The target was a DUF1971 domain-containing protein from Sphingomonadales, and the binder was a nanobody. Residues are numbered sequentially along each chain shown, not by an antibody scheme.

Target sequence: MTANRFALPEAVTSYRRIGPFTSANLPGGLLREHRLKEGNWGRVEVKSGSIGFVWDDDGADKGGVAVVRARQTIIVPPTVPHHLQSLGEEFELEIEFLSEG

Starting nanobody: QVQLQESGGGLVQAGGSLRLSCAASGGTSSIYAMGWFRQAPGKEREFVAASYWNGGSTYYADSVRGRFTISRDNAKNTVYLEMNSLKPEDTAVYYCAALILPLDDDYDPEFYAFWGQGTQVTVSS

Modelled complex:
Amino acid sequence: MTANRFALPEAVTSYRRIGPFTSANLPGGLLREHRLKEGNWGRVEVKSGSIGFVWDDDGADKGGVAVVRARQTIIVPPTVPHHLQSLGEEFELEIEFLSEG
Amino acid sequence: QVQLQESGGGLVQAGGSLRLSCAASGGTSSIYAMGWFRQAPGKEREFVAASYWNGGSTYYADSVRGRFTISRDNAKNTVYLEMNSLKPEDTAVYYCAALILPLDDDYDPEFYAFWGQGTQVTVSS
């Protein structure tokens, strides 16, 4: 398994979990470049199938598609632009949000 | 699932005022912000105002700033839009919407997951 680009800080704790999402109910804006507000971390957890994840910042990973599969997660830091990408298959995912309090 | 119910629309003369309400129920702990959008015939749905659950921050479209006020009653899970100095250009169907993601793009309807049925506001000249 490929390690996440980012790790959750020790000081953050979960404050909300949303989902489950499939292609039927995923907010469409998540498929276009967006970013979390300052202070908010995300953990995208794929429950079944797979989805693509693309970093849109000017870092080394710009434009590369990470495939996030069932039982895998990807960590999203605050303010770093990114988007989800359909891989043409069914998926189910949940999103957990974390903050320092 | 979050359910949203608007009320308070109607017919009013230019310069008049209206107050819209939107009550949220079902799964309301998932709401990050609540907002108002509007859509006039033949036009795209446009952002009007949003109020964040935590911190109480509010945001307004430039076209309504200073005339509209969004407020919130957390105990009732209800958001209000107080519309003053109404103009014929404000005529539209007004929609309440819920944002469940902590995003910077609160003006874009594609990020809002839940929507009310809409309430008509008509401002006569």

The site on the target combined strand residues, a short helix from Gly28 to Leu30, and a loop from Arg32 to Lys37. It offered hydrophobic side chains, including Ile18, Leu30, Leu36 and Phe97, alongside the basic Arg16, Arg32, Arg35 and Lys37. The starting nanobody engaged it mainly through CDR3. All structures and outcomes here were predicted by computation, and none was measured. Each candidate was made from, and compared with, the best design so far, called the parent.

## Candidate 1: P102L

P102L sharply decreased predicted affinity. The binder's Pro102, in CDR3, had rested against target Leu36, Asn40 and Phe97 and shared a backbone hydrogen bond with Lys37. With leucine, no reliable binding arrangement emerged. Proline's compact ring probably suited the space while holding the backbone in position.

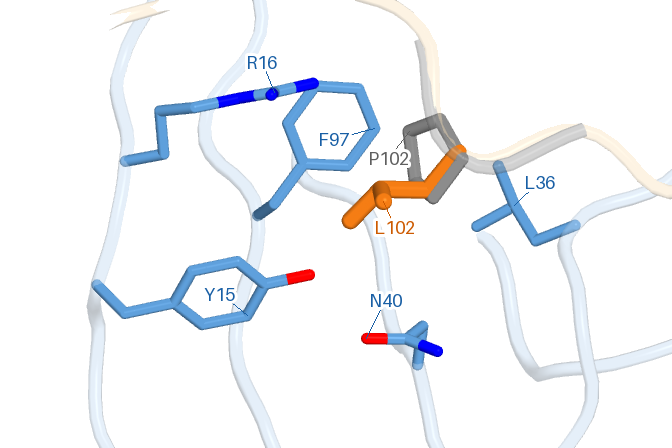
P102L is shown with the old side chain in gray, the new one in orange, and target Leu36, Asn40 and Phe97 among the residues in blue. Each close-up shows one of several predicted models, with close polar atoms joined by dashes; the text follows the consensus of the predictions, so the two can differ.

## Candidate 2: Y32K

The CDR1 mutant Y32K was predicted to bind worse. Tyrosine had packed against target Lys37, whereas the mutant could not be placed with confidence. A positive charge may have been unwelcome so near the target's Lys37 and Arg16.

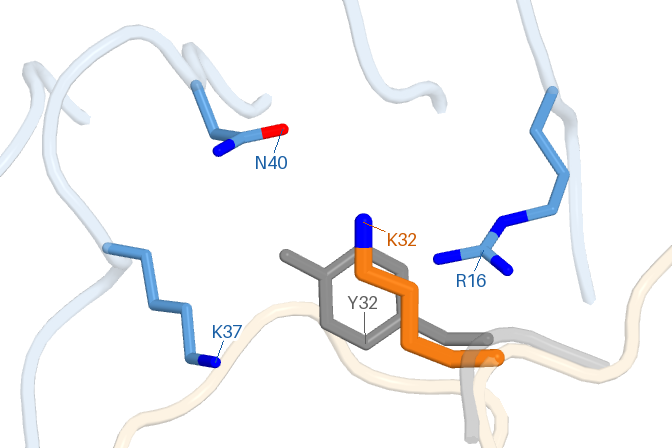
Y32K is shown with target Arg16, Lys37 and Asn40.

## Candidate 3: P102W

The predicted effect of P102W was strongly negative. Like leucine, tryptophan left the binding geometry uncertain. Both results suggested that a larger hydrophobic side chain could not reproduce proline's fit against target Leu36, Asn40 and Phe97.

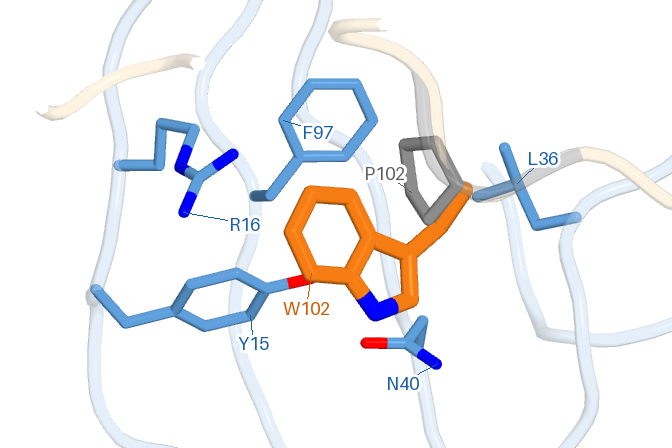
P102W is shown with target Leu36, Asn40 and Phe97.

## Candidate 4: F111L

F111L, in CDR3, left predicted affinity about the same and was not kept. Leucine preserved the packing on target Gly29 and Leu30 but lost His34, while the binder's Asp105 picked up His34 and a hydrogen bond to the Arg35 backbone. Binder Tyr52 lost its hydrogen bond to target Lys37, and binder Ile100 its contact with Ile18. Gains and losses apparently balanced.

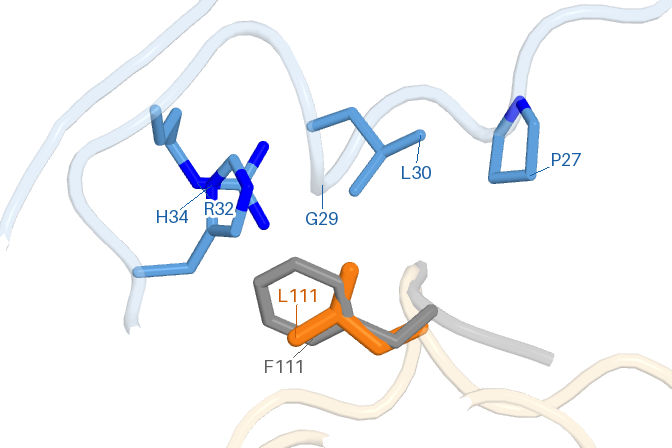
F111L appears beside target Gly29, Leu30 and His34.

## Candidate 5: S30Y

The predicted effect of S30Y was neutral, so the parent stood. The backbone of this CDR1 serine had hydrogen-bonded to target Arg16. Tyrosine instead lay against target Ile18 and bonded to the Gly19 backbone, while binder Leu103 lost contact with Leu36. The exchange brought no evident advantage.

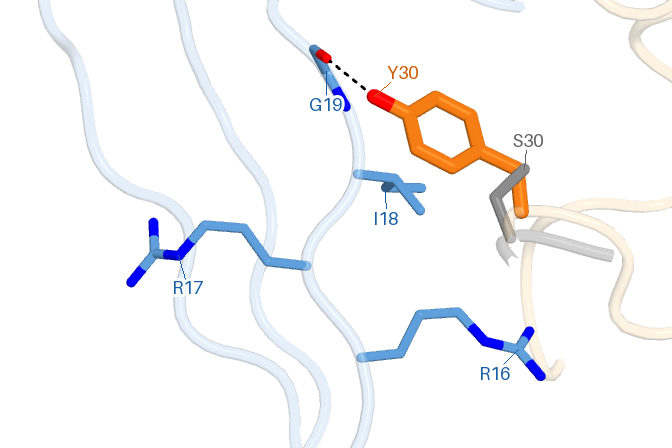
S30Y is shown with target Arg16, Ile18 and Gly19.

## Candidate 6: S29H

S29H made little difference to predicted affinity and was set aside. Serine and histidine alike only grazed target Arg16, as might be expected of a CDR1 position at the rim of the interface.

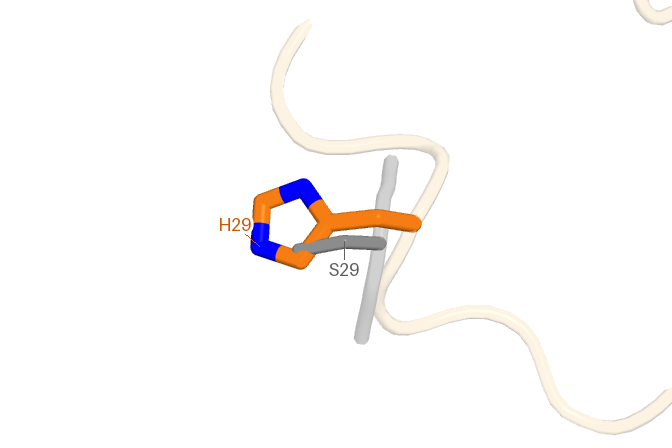
S29H is shown with no target residue near enough to be drawn.

## Candidate 7: S30T

With S30T, the nanobody was predicted to bind about as well as the parent, which was retained. Threonine, with its extra methyl group, reached target Ile18. However, the backbone hydrogen bond to Arg16 disappeared, as did the bond from binder Tyr52 to target Lys37.

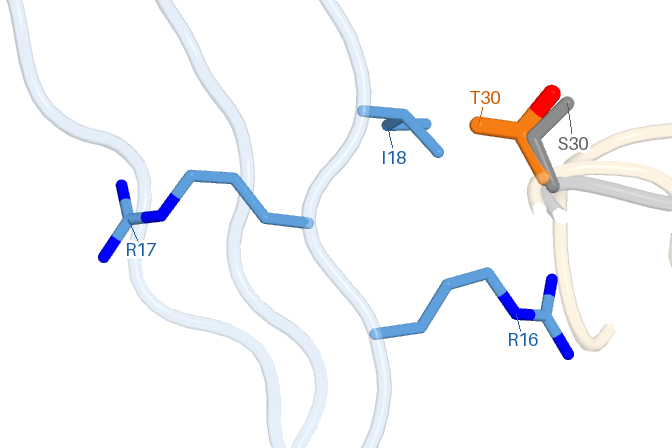
S30T appears beside target Arg16, Arg17 and Ile18.

## Candidate 8: L101K+L103R+D104Y+E110S

Predicted affinity decreased greatly with L101K+L103R+D104Y+E110S. In the parent's CDR3, Leu101 had nestled among target Ile18, Pro27, Leu30 and Phe97, and Leu103 against Leu36. Binder Asp104 and Glu110 had formed salt bridges with target Lys37 and Arg32, respectively.

The mutant gave no dependable model of the complex. Adding positive charges and removing negative ones plausibly clashed with this hydrophobic, basic site, but no single mutation could be blamed.

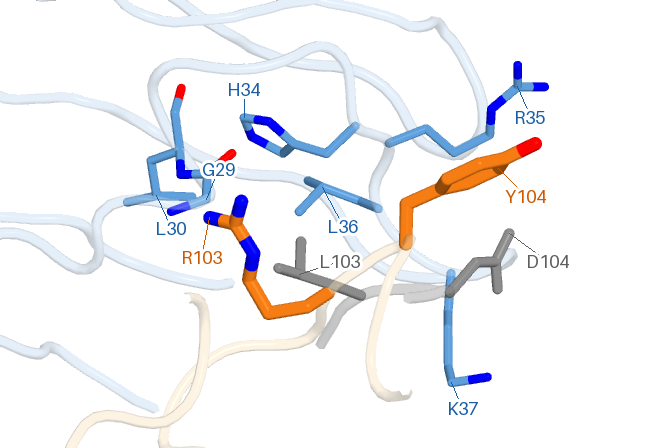
D104Y and L103R are laid onto the parent's pose near target Arg35, Leu36 and Lys37.

## Candidate 9: S30L

S30L had essentially no predicted effect and was not carried forward. The new leucine kept the backbone hydrogen bond to target Arg16 and added packing against Ile18. The contacts did not explain why this brought no gain.

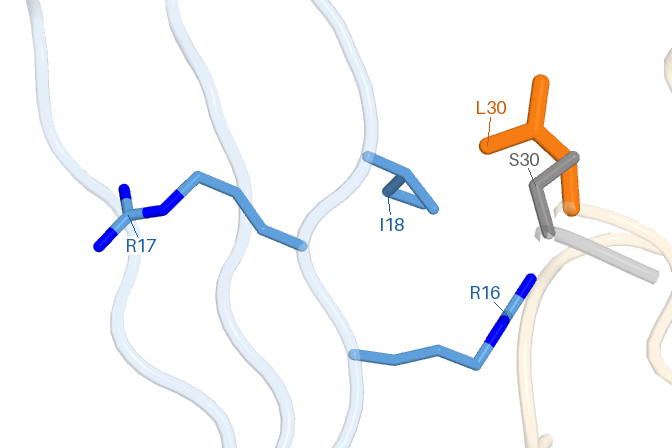
S30L is shown with target Arg16, Arg17 and Ile18.

## Candidate 10: L101F

L101F increased predicted affinity, and this candidate became the parent. Phenylalanine retained leucine's contacts with target Ile18, Pro27, Leu30 and Phe97 and also reached Phe21. The larger aromatic side chain probably filled this hydrophobic patch more completely.

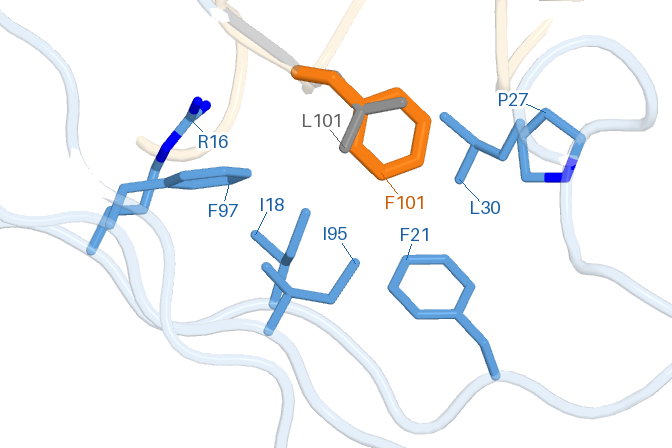
L101F is shown with target Ile18, Phe21, Pro27, Leu30 and Phe97.

## Candidate 11: I31V+I100L+L103P+E110F

The combination I31V+I100L+L103P+E110F was predicted to bind better, and all four mutations were carried forward. Binder Glu110 had made a salt bridge with target Arg32 and backbone hydrogen bonds with Gly28 and Gly29. Phe110 packed against those residues instead, perhaps because glycines leave room for a flat ring.

Elsewhere in CDR3, contacts thinned. Ile100 had bonded to target Arg16 and packed on Ile18 and Phe21, and Leu103 had packed on Leu36, but their replacements only brushed the target. Binder Phe101 also lost Ile18 and Phe21.

In CDR1, Val31 made a backbone hydrogen bond to target Arg16, which isoleucine had scarcely reached, and Ser29 gained a similar bond. Binder Tyr32 moved from target Lys37 to Tyr15, where binder Asn54 joined it. The interface appeared to have resettled, and the gain could not be assigned to any one mutation.

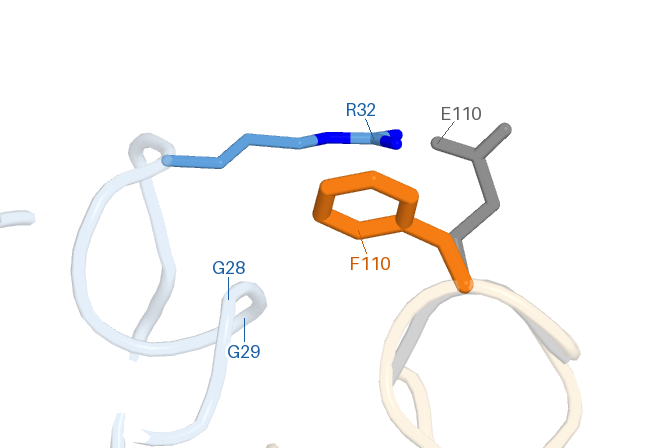
E110F is shown with target Gly28, Gly29 and Arg32, with the old binder laid onto the new pose.

## Candidate 12: Y32E

Y32E had a positive predicted effect and joined the parent. Tyrosine had simply leaned on target Tyr15. Glutamate packed against Tyr15 and Arg16, hydrogen-bonding to the former and forming a salt bridge with the latter, while binder Tyr59 gained contact with target Lys37. Together with the loss seen for lysine in an earlier parent, this suggested that the position favored a negative charge.

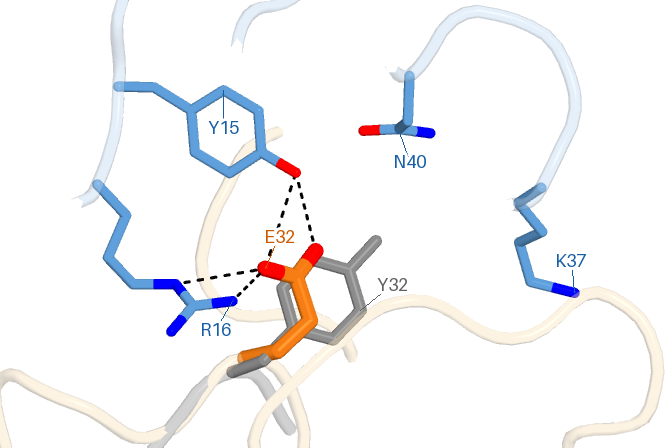
Y32E appears with target Tyr15, Arg16, Lys37 and Asn40.

## Candidate 13: E32L

Predicted affinity decreased with E32L, so glutamate stayed. Leucine still touched target Tyr15 but could supply neither the hydrogen bond to it nor the salt bridge to Arg16. Glutamate's advantage therefore seemed to lie in its carboxylate.

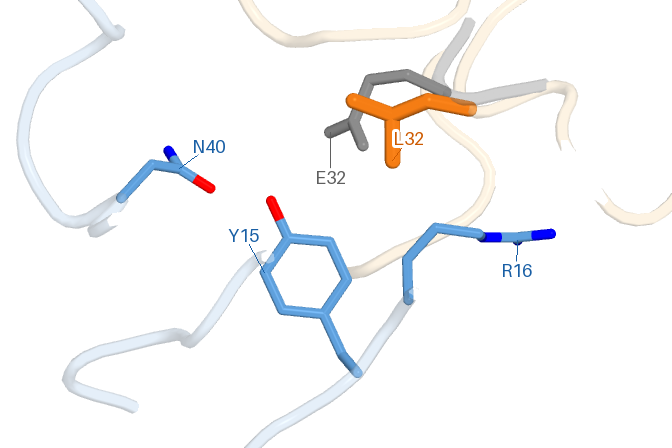
E32L is shown with target Tyr15, Arg16 and Asn40.

## Candidate 14: F101Q

The F101Q mutant was predicted to bind far worse. In this parent, Phe101 sat against target Gly29, Leu30, His34 and Phe97. Glutamine kept the Phe97 contact and hydrogen-bonded to His34 but gave up the other packing. The polar bond was apparently poor compensation for a broad nonpolar surface.

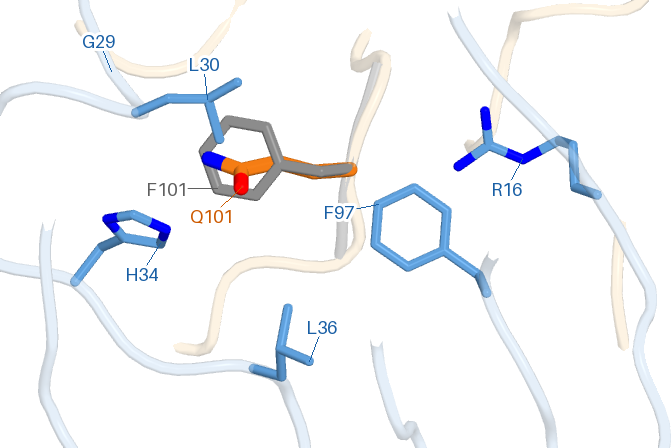
F101Q appears beside target Gly29, Leu30, His34 and Phe97.

## Candidate 15: D104Y

D104Y caused a large decrease in predicted affinity. The parent's Asp104 had packed against target Arg35, with a hydrogen bond joining their backbones, and the mutant had no trustworthy placement. Tyrosine can make the same backbone bond in principle, so its bulk or the loss of negative charge beside a basic loop was the likelier cause.

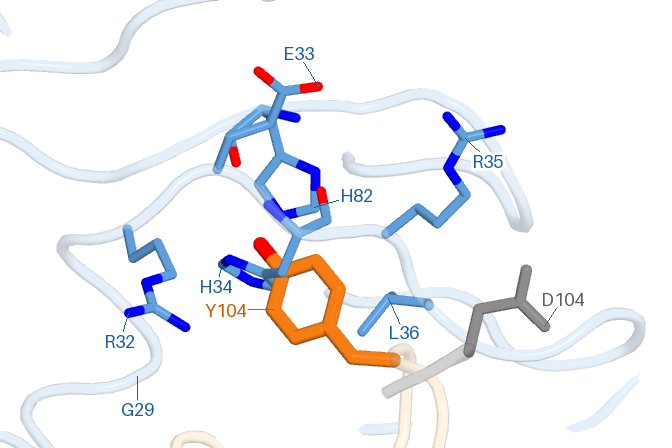
D104Y is laid onto the parent's pose near target His34, Arg35 and Leu36.

## Candidate 16: P102L+P103I+D106E+F111E

For P102L+P103I+D106E+F111E, the predicted effect was strongly negative. In the parent, Pro102 held its original contacts and Pro103 lay at the fringe. Asp106 formed a salt bridge with target Lys37, and Phe111 covered target Gly29, Arg32 and His34. The mutant's position was too uncertain to assign contacts. P102L had been damaging alone and was a reasonable suspect, although the other mutations may have contributed.

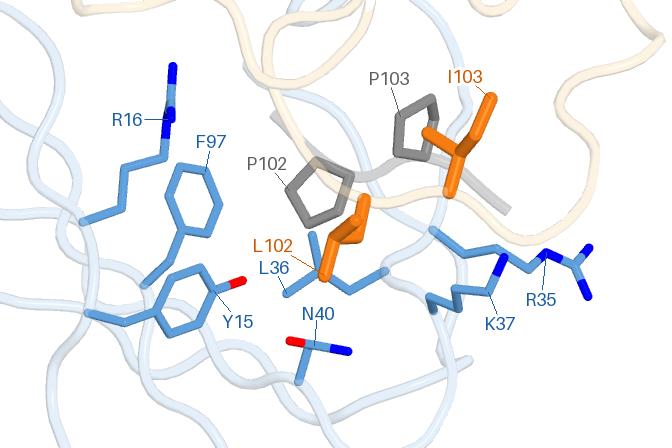
P102L and P103I are shown with target Arg35, Leu36, Lys37, Asn40 and Phe97.

## Candidate 17: S30Y+F101M+P103F+F111L

With S30Y+F101M+P103F+F111L, the nanobody was predicted to bind much worse. Its Tyr30 exchanged the bond to target Arg16 for packing on Ile18 and Gly19 and a bond to the Gly19 backbone. Met101 kept target Leu30 and Phe97 but left Gly29 and His34 for Ile18, Phe21, Pro27 and Ile95. Phe103, unlike the peripheral proline, packed on target Leu30 and His34, while Leu111 retained only Gly29. Binder Asp104 gained contact with Lys37.

These new contacts did not account for the loss. Removing the aromatic rings at 101 and 111 may have mattered, but this candidate could not separate the effects.

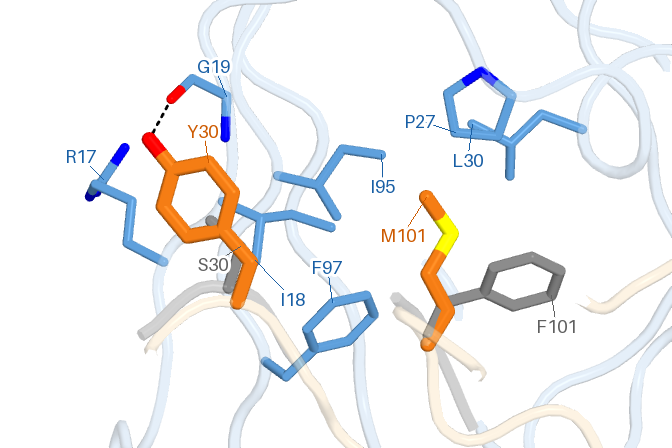
F101M and S30Y are shown with target Ile18, Gly19, Pro27, Leu30, Ile95 and Phe97.

## Candidate 18: F101L

The reversion F101L decreased predicted affinity steeply. Leucine held on to target Leu30 and Phe97 but lost Gly29 and His34. Packing also lapsed between binder Glu32 and target Tyr15, and between binder Tyr59 and target Lys37. The penalty was more pronounced than the original gain from L101F, suggesting that the rearranged interface depended more on the ring.

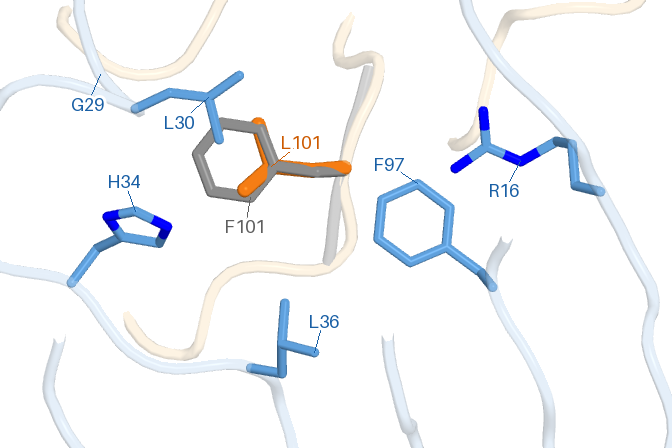
F101L appears beside target Gly29, Leu30, His34 and Phe97.

## The resulting design

Candidate 12 was the best design overall and was predicted to bind far better than the starting nanobody. It carried I31V+Y32E+I100L+L101F+L103P+E110F, and its interface was modelled with confidence.

Final sequence: QVQLQESGGGLVQAGGSLRLSCAASGGTSSVEAMGWFRQAPGKEREFVAASYWNGGSTYYADSVRGRFTISRDNAKNTVYLEMNSLKPEDTAVYYCAALLFPPDDDYDPFFYAFWGQGTQVTVSS

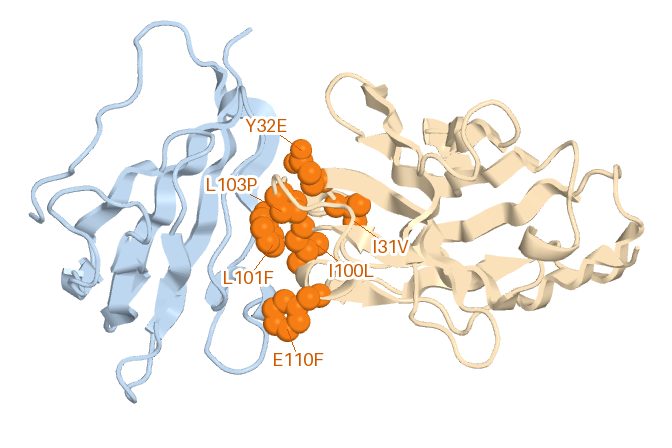
The whole final complex is shown with the target in pale blue, the binder in pale orange, and side chains that differ from the start as orange spheres.

The predictions favored a CDR3 with a closely fitted hydrophobic center. Position 101 did best with phenylalanine, lying against target Gly29, Leu30, His34 and Phe97. Position 102 did best with proline, which fitted against Leu36, Asn40 and Phe97. The backbones of binder Pro102 and Asp104 paired with the target loop at Lys37 and Arg35. Binder Phe110 and Phe111 covered the region around target Gly29 and Arg32, although the former was never tested alone and the latter tolerated leucine in the starting design.

Around this center, the favored design met the target's basic residues with acidic ones. The clearest case was binder Glu32, which engaged target Tyr15 and Arg16. Binder Asp106 and Asp108 formed salt bridges with Lys37 and Arg32, though their contributions were not isolated. CDR2 added packing, with Tyr52 and Tyr59 on target Lys37 and Asn54 on Tyr15.

The single mutations tried at binder positions 29 and 30 made little difference. The changes to avoid, according to the predictions, were bulky replacements for Pro102 or Asp104, a smaller or polar side chain in place of Phe101, and a basic or purely aliphatic residue at binder position 32.